User: The target is an archaeal polyketide cyclase, possibly a single domain of it: MPKLERTIDIAASQDKVWQIIDDDDNYPKWNIVVNEVTKLGEGNYFFKTNVGDITSTRIETNAPESLAATQEGSPMTSLGYILKPKGDIIEATIWTEFDDANQETILGIAGEMLLKSLKKYAEHLESGGNPDEFNKK
My starting design is a 77-residue minibinder: SEEEVPLHLAKEVLEHSQKFLKKLKSKLSPKVIKKVKKIIKTFKEMIKNPPSPEEYEEKMFEAVEFNLLFGGPGNYQ

The predicted pose of the binder on its target:
Amino acid sequence: MPKLERTIDIAASQDKVWQIIDDDDNYPKWNIVVNEVTKLGEGNYFFKTNVGDITSTRIETNAPESLAATQEGSPMTSLGYILKPKGDIIEATIWTEFDDANQETILGIAGEMLLKSLKKYAEHLESGGNPDEFNKK
Amino acid sequence: SEEEVPLHLAKEVLEHSQKFLKKLKSKLSPKVIKKVKKIIKTFKEMIKNPPSPEEYEEKMFEAVEFNLLFGGPGNYQ
Repeated sequence: MPKLERTIDIAASQDKVWQIIDDDDNYPKWNIVVNEVTKLGEGNYFFKTNVGDITSTRIETNAPESLAATQEGSPMTSLGYILKPKGDIIEATIWTEFDDANQETILGIAGEMLLKSLKKYAEHLESGGNPDEFNKK
Repeated sequence: SEEEVPLHLAKEVLEHSQKFLKKLKSKLSPKVIKKVKKIIKTFKEMIKNPPSPEEYEEKMFEAVEFNLLFGGPGNYQ
């Protein structure tokens, strides 16, 4: 199964970034592709996204370092985040596994955009910004 | 130079969109074909005349979403 990853530096505490990625109920606030979320059960979420409906199942949670989920209905059949401290900042990695190797280029760019969304929101909160005033677009 | 948009990613999206159209044209509706052709035209112009970083990001996001929506196996069945 093809796999790719992308990495970005985020000027925010690891705890702050962890709370963002671990809180699926709040993904519509910051995640550029997620428009609506419905909790189906513990670790199970339904996302209405710009690219279709996705059922997410959390398969790994290693707070505050990493998490992973399967995504039924998504071109990214699984997706995860890895956070590593890098001095005063965090190195955040998104990785995905996908079925269609022909989509690698587009999915890599999508991964970068998801990381940029996370970075923008995390740094907004780190600066003391109001979550309700955040414009993810 | 620090405000420079990453044109190499725009070229990758352009090439992907061109291959998508060529490979699947006979299977796509006229509306989808029109949208793909518009993306191709927009990205050719954007590479020639780079826009602001904000406009670049908007165009890139729209094209990536479109390619993901119509590039998956389930979208053609």
Which site does it cover?

Model: A largely hydrophobic patch, where the target's helical Ile106, Leu107, Ile109, Ala110 and Met113 adjoin loops bearing Ile32, Val33, Asn50 and Val51. The binder's third helix supplies most contacts, helped by its first. All structures and outcomes here are computed predictions, not measurements.

User: What does M60Q do to affinity?

Model: It leaves predicted affinity about the same, so the start remains the reference, the design to beat. Glutamine in the third helix meets target Ile109 and Met113 as methionine does, and binder Glu57 gains a salt bridge to target Lys116 without evident benefit.

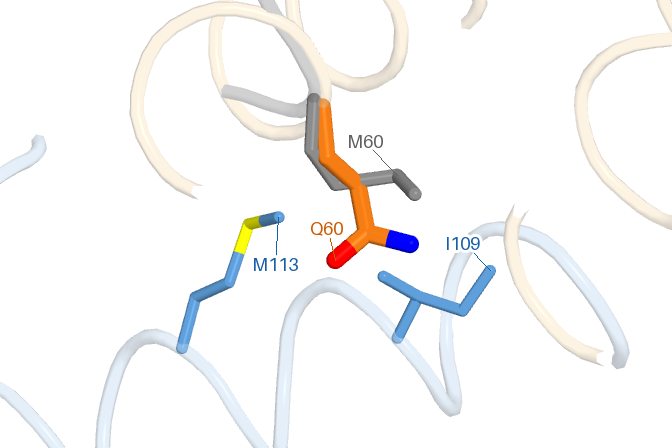
M60Q, old side chain gray and new orange, with target Ile109 and Met113 in blue. Throughout, dashed lines are the polar contacts of just the one model drawn; only those that persist from model to model count as bonds in the text.

User: Where does E65T stand against the reference?

Model: Far ahead in predicted binding, and it becomes the reference. Threonine gives up glutamate's hydrogen bond to target Asn50 but still rests against Asn50 and Val51. A small, uncharged side chain may fit this loop better. Elsewhere, binder Glu57 pairs with target Lys116, binder Leu68 reaches target Pro75, and binder Phe61 leaves target Met113.

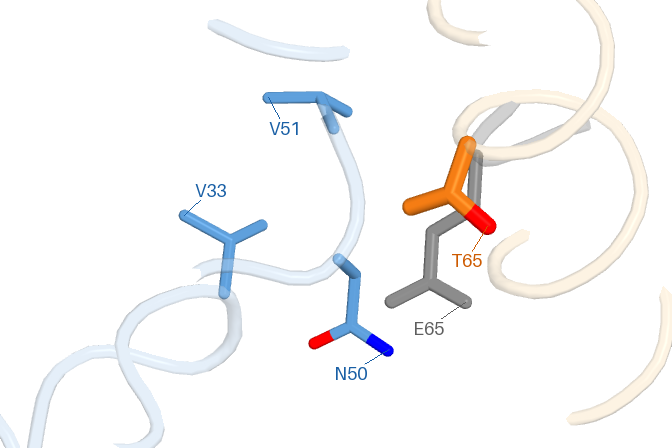
E65T with target Val33, Asn50 and Val51.

User: Would switching to K23L/L69D improve the binder?

Model: No, it is a predicted setback. Binder position 23 loses its faint touch on target Asn102, and Asp69 only grazes target Val51, which leucine lies against. A carboxylate probably suits that nonpolar neighbor poorly, though either mutation could be responsible.

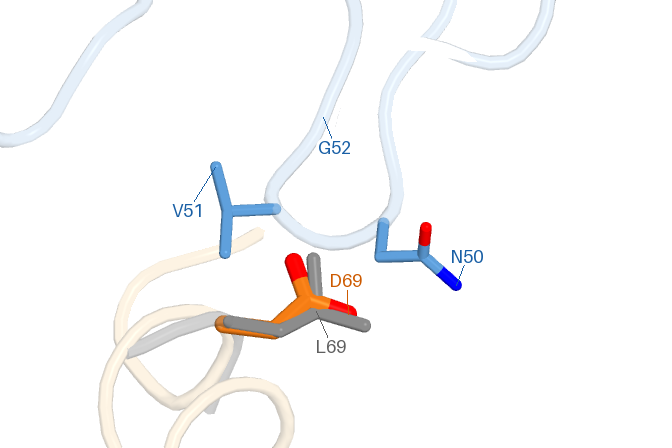
L69D with target Asn50, Val51 and Gly52.

User: How does K23R affect affinity?

Model: It raises predicted affinity and is carried forward. Arginine in the first helix settles against target Asn102, which lysine hardly reaches, perhaps thanks to its longer reach and broad tip. Binder Val13 also picks up target Ile106.

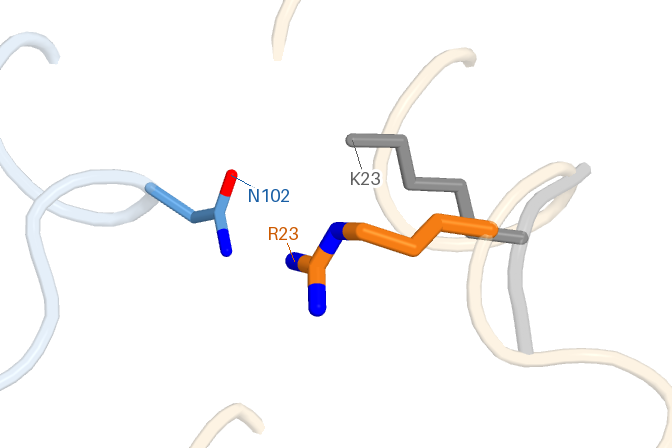
K23R with target Asn102.

User: Where does V64R rank?

Model: Far behind the reference in the predictions. Binder Val64 nestles among target Ile106, Ala110 and Met113. The arginine variant cannot be placed reliably, so its contacts are unknown, but a long, charged side chain probably cannot fit that hydrophobic spot.

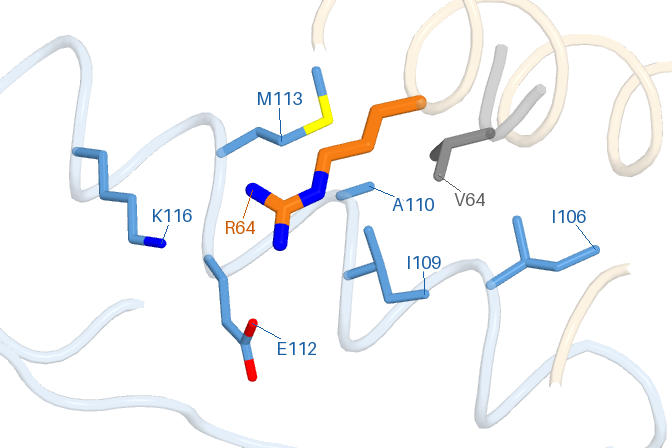
V64R with target Ile106, Ala110, Met113 and neighbors.

User: Would F61Y be an improvement?

Model: No, a large predicted setback. Binder Phe61 contacts target Ile32, Val33 and Asn50. Tyrosine adds hydrogen bonds to Asn50 and the Ile32 backbone but loses Val33. Those bonds may not repay the cost of stripping water from the hydroxyl and disturbing the ring's packing.

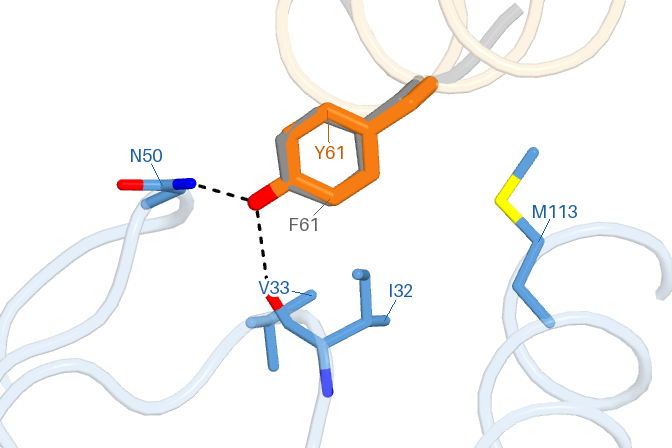
F61Y with target Ile32, Val33, Asn50 and Met113.

User: What does M60I do to binding?

Model: It weakens predicted binding. Both side chains only skim target Ile109 and Met113 here. Binder Val13 loses target Ile106, while binder Phe61 and Val64 gain target Met113 and Ile109, respectively. These mixed shifts offer no clear explanation.

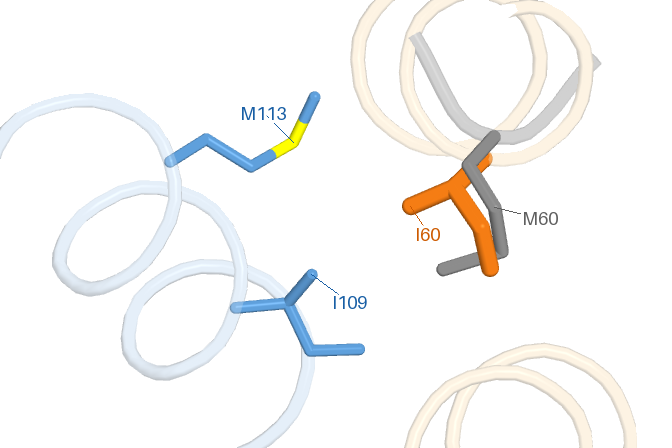
M60I with target Ile109 and Met113.

User: How does E12H/H16F compare with the reference?

Model: It falls behind in modelled binding. In the first helix, His12 keeps glutamate's contact with target Thr105, and Phe16 keeps target Ile106 while adding Gln103. The contacts do not explain the drop, and neither mutation can be singled out.

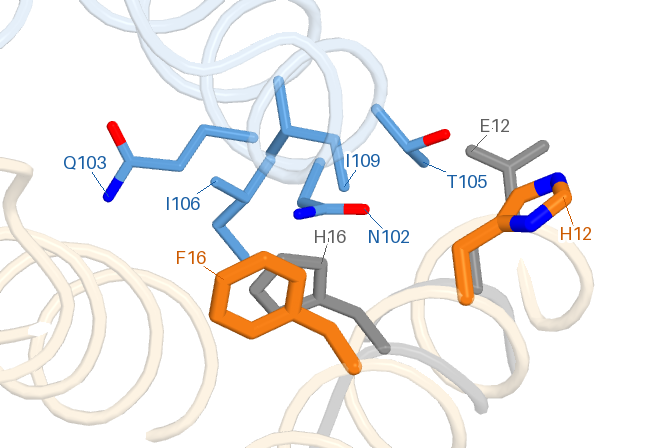
E12H/H16F with target Gln103, Thr105, Ile106 and neighbors.

User: Would adopting L69R help?

Model: No, it is predicted to be a lateral move. Arginine leans on target Val51 as leucine does, presumably through the nonpolar stretch of its side chain. The reference keeps leucine.

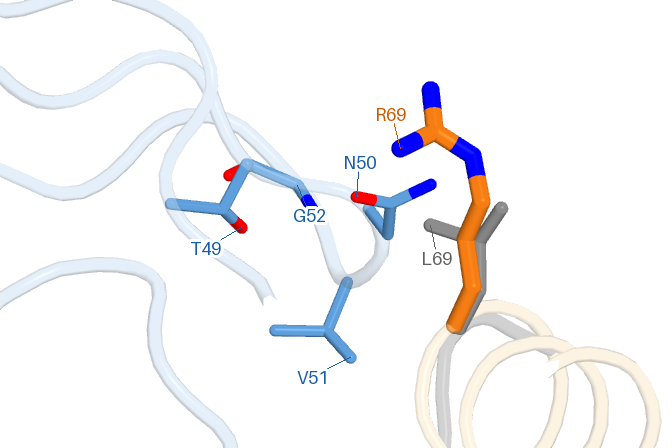
L69R with target Thr49, Asn50, Val51 and Gly52.

User: What happens to affinity with G72M?

Model: It is predicted to rise, making this the reference. Glycine, in the loop after the binder's third helix, merely brushes target Gln103. Methionine reaches target Ser74 and Pro75, likely burying surface that glycine leaves open.

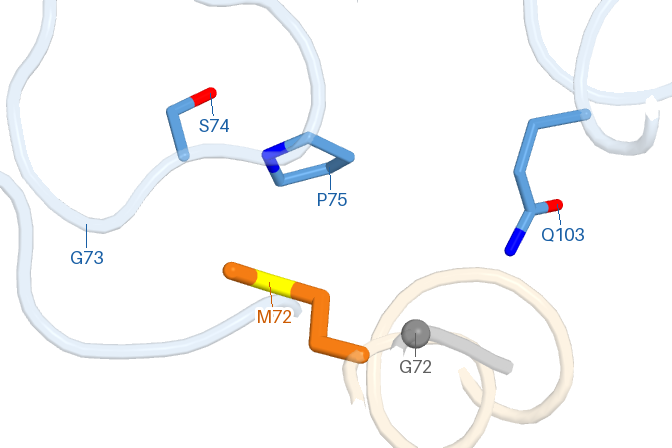
G72M with target Gly73, Ser74, Pro75 and Gln103.

User: Where does L68A land?

Model: Level with the reference in predicted binding, so leucine stays. Alanine gives up packing against target Val51, Pro75, Ile106 and Leu107, and makes a backbone hydrogen bond with target Gln103. Binder Val64 gains target Ile109, while binder Glu12 loses target Thr105. The gains may offset the losses.

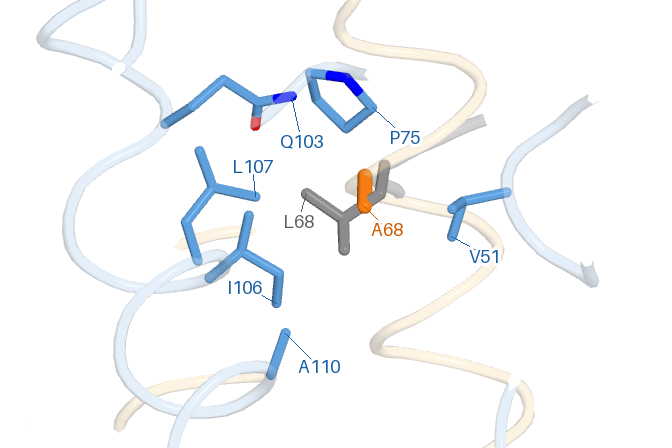
L68A with target Val51, Pro75, Gln103, Ile106 and Leu107.

User: Would P6R/L69Y improve on the reference?

Model: Yes, it is a predicted improvement, and both mutations are kept. Binder position 6 has no stable target contact before or after. Tyr69 retains target Val51 and extends to Gly52, where a flat ring could lie close to the backbone. That is a plausible cause, but neither mutation is tested alone. Binder Met60 also gains target Met113, while binder Val13 loses target Ile106.

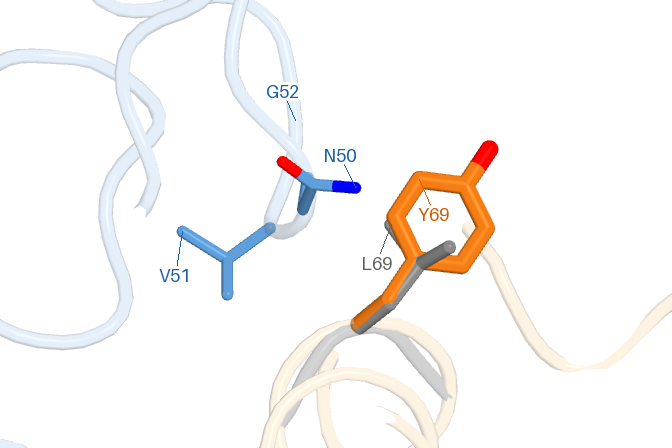
L69Y with target Asn50, Val51 and Gly52.

User: What does V64A/L68Q do to affinity?

Model: It reduces predicted affinity. Binder Ala64 keeps target Met113 but loses Ile106 and Ala110, Gln68 retains leucine's partners, and binder Met60 shifts from target Met113 to Ile109. Lost packing, a polar amide among hydrophobic residues, or both could be responsible.

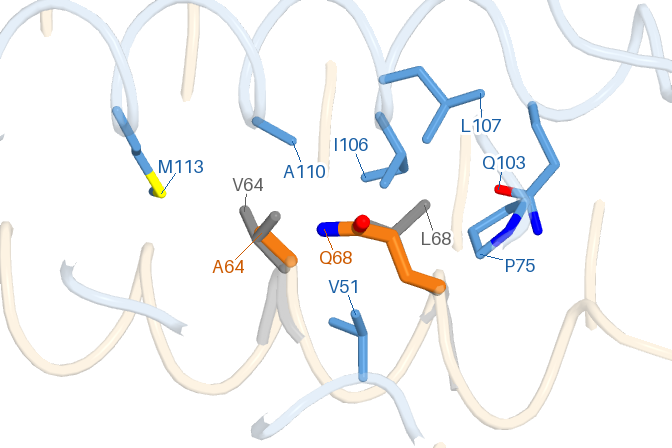
V64A/L68Q with target Val51, Pro75, Ile106, Leu107, Ala110 and Met113.

User: Where does N67Y stand?

Model: Level in the predictions, leaving the reference unchanged. Both third-helix residues contact target Ile106. The variant adds a backbone hydrogen bond with target Gln103 and brings binder Val64 against target Ile109, to no clear advantage.

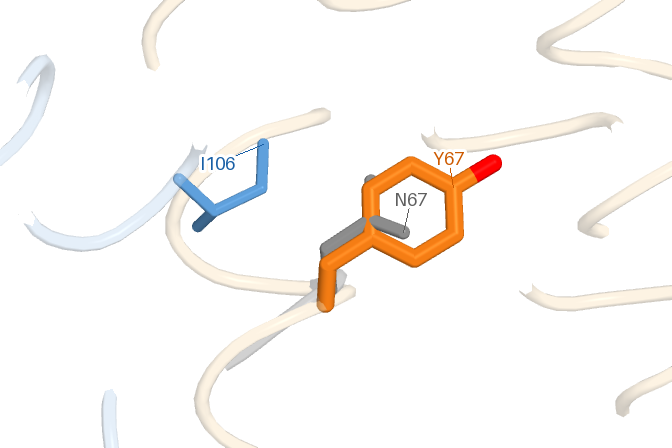
N67Y with target Ile106.

User: Would E12L make a better binder?

Model: No, the computed change is a sideways step. Leucine meets target Thr105 just as glutamate does, suggesting that this first-helix contact does not depend on charge.

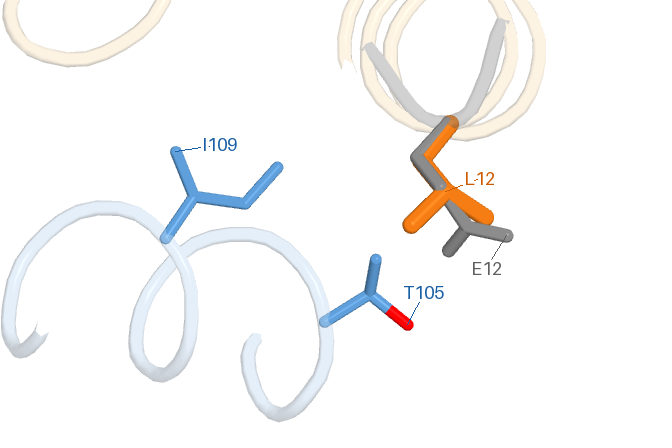
E12L with target Thr105 and Ile109.

User: How does L68I change affinity?

Model: Predicted affinity holds about steady, so leucine remains. Isoleucine, similar in size and chemistry, covers the same target Val51, Pro75, Ile106 and Leu107, although binder Met72 loses touch with target Gly73.

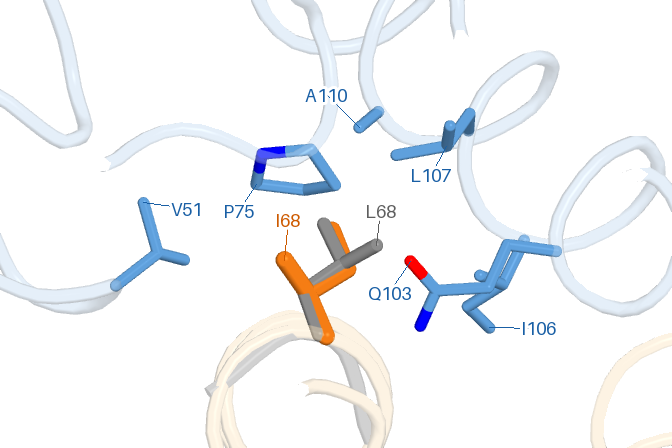
L68I with target Val51, Pro75, Ile106 and Leu107.

User: Which design is best overall?

Model: The P6R/K23R/E65T/L69Y/G72M variant, with a confidently modelled interface and predicted binding far better than the start: SEEEVRLHLAKEVLEHSQKFLKRLKSKLSPKVIKKVKKIIKTFKEMIKNPPSPEEYEEKMFEAVTFNLYFGMPGNYQ

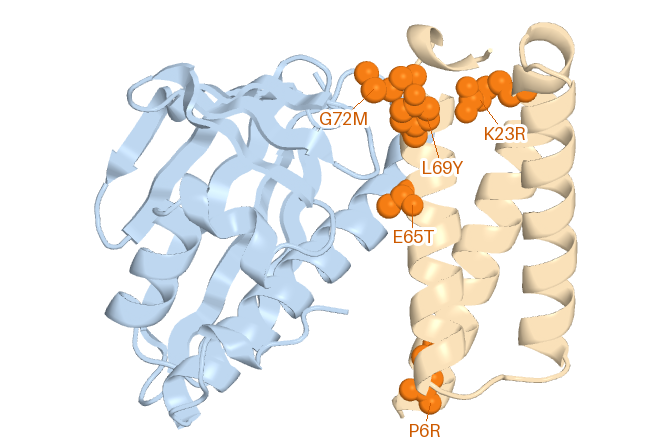
The final complex, target pale blue and binder pale orange, with side chains that differ from the start as orange spheres.

User: What does this target want from a binder?

Model: The predictions favor a mostly nonpolar face on the binder's third helix: compact Val64 against target Ile106, Ala110 and Met113, Phe61 against target Ile32 and Val33, and small, neutral Thr65 beside target Asn50 and Val51.

Around that core, they favor binder Arg23 at target Asn102, binder Met72 along target Gly73 to Pro75, and possibly binder Tyr69 over target Val51 and Gly52, seen only together with Arg6. Binder position 68 accepts leucine, isoleucine or alanine, and positions 12 and 67 each tolerate a substitution.

In the binder, they argue most strongly against arginine at 64 and tyrosine at 61, and also against isoleucine at 60 and the pairs K23L/L69D, E12H/H16F and V64A/L68Q. Side-chain fit appears to matter more here than added hydrogen bonds.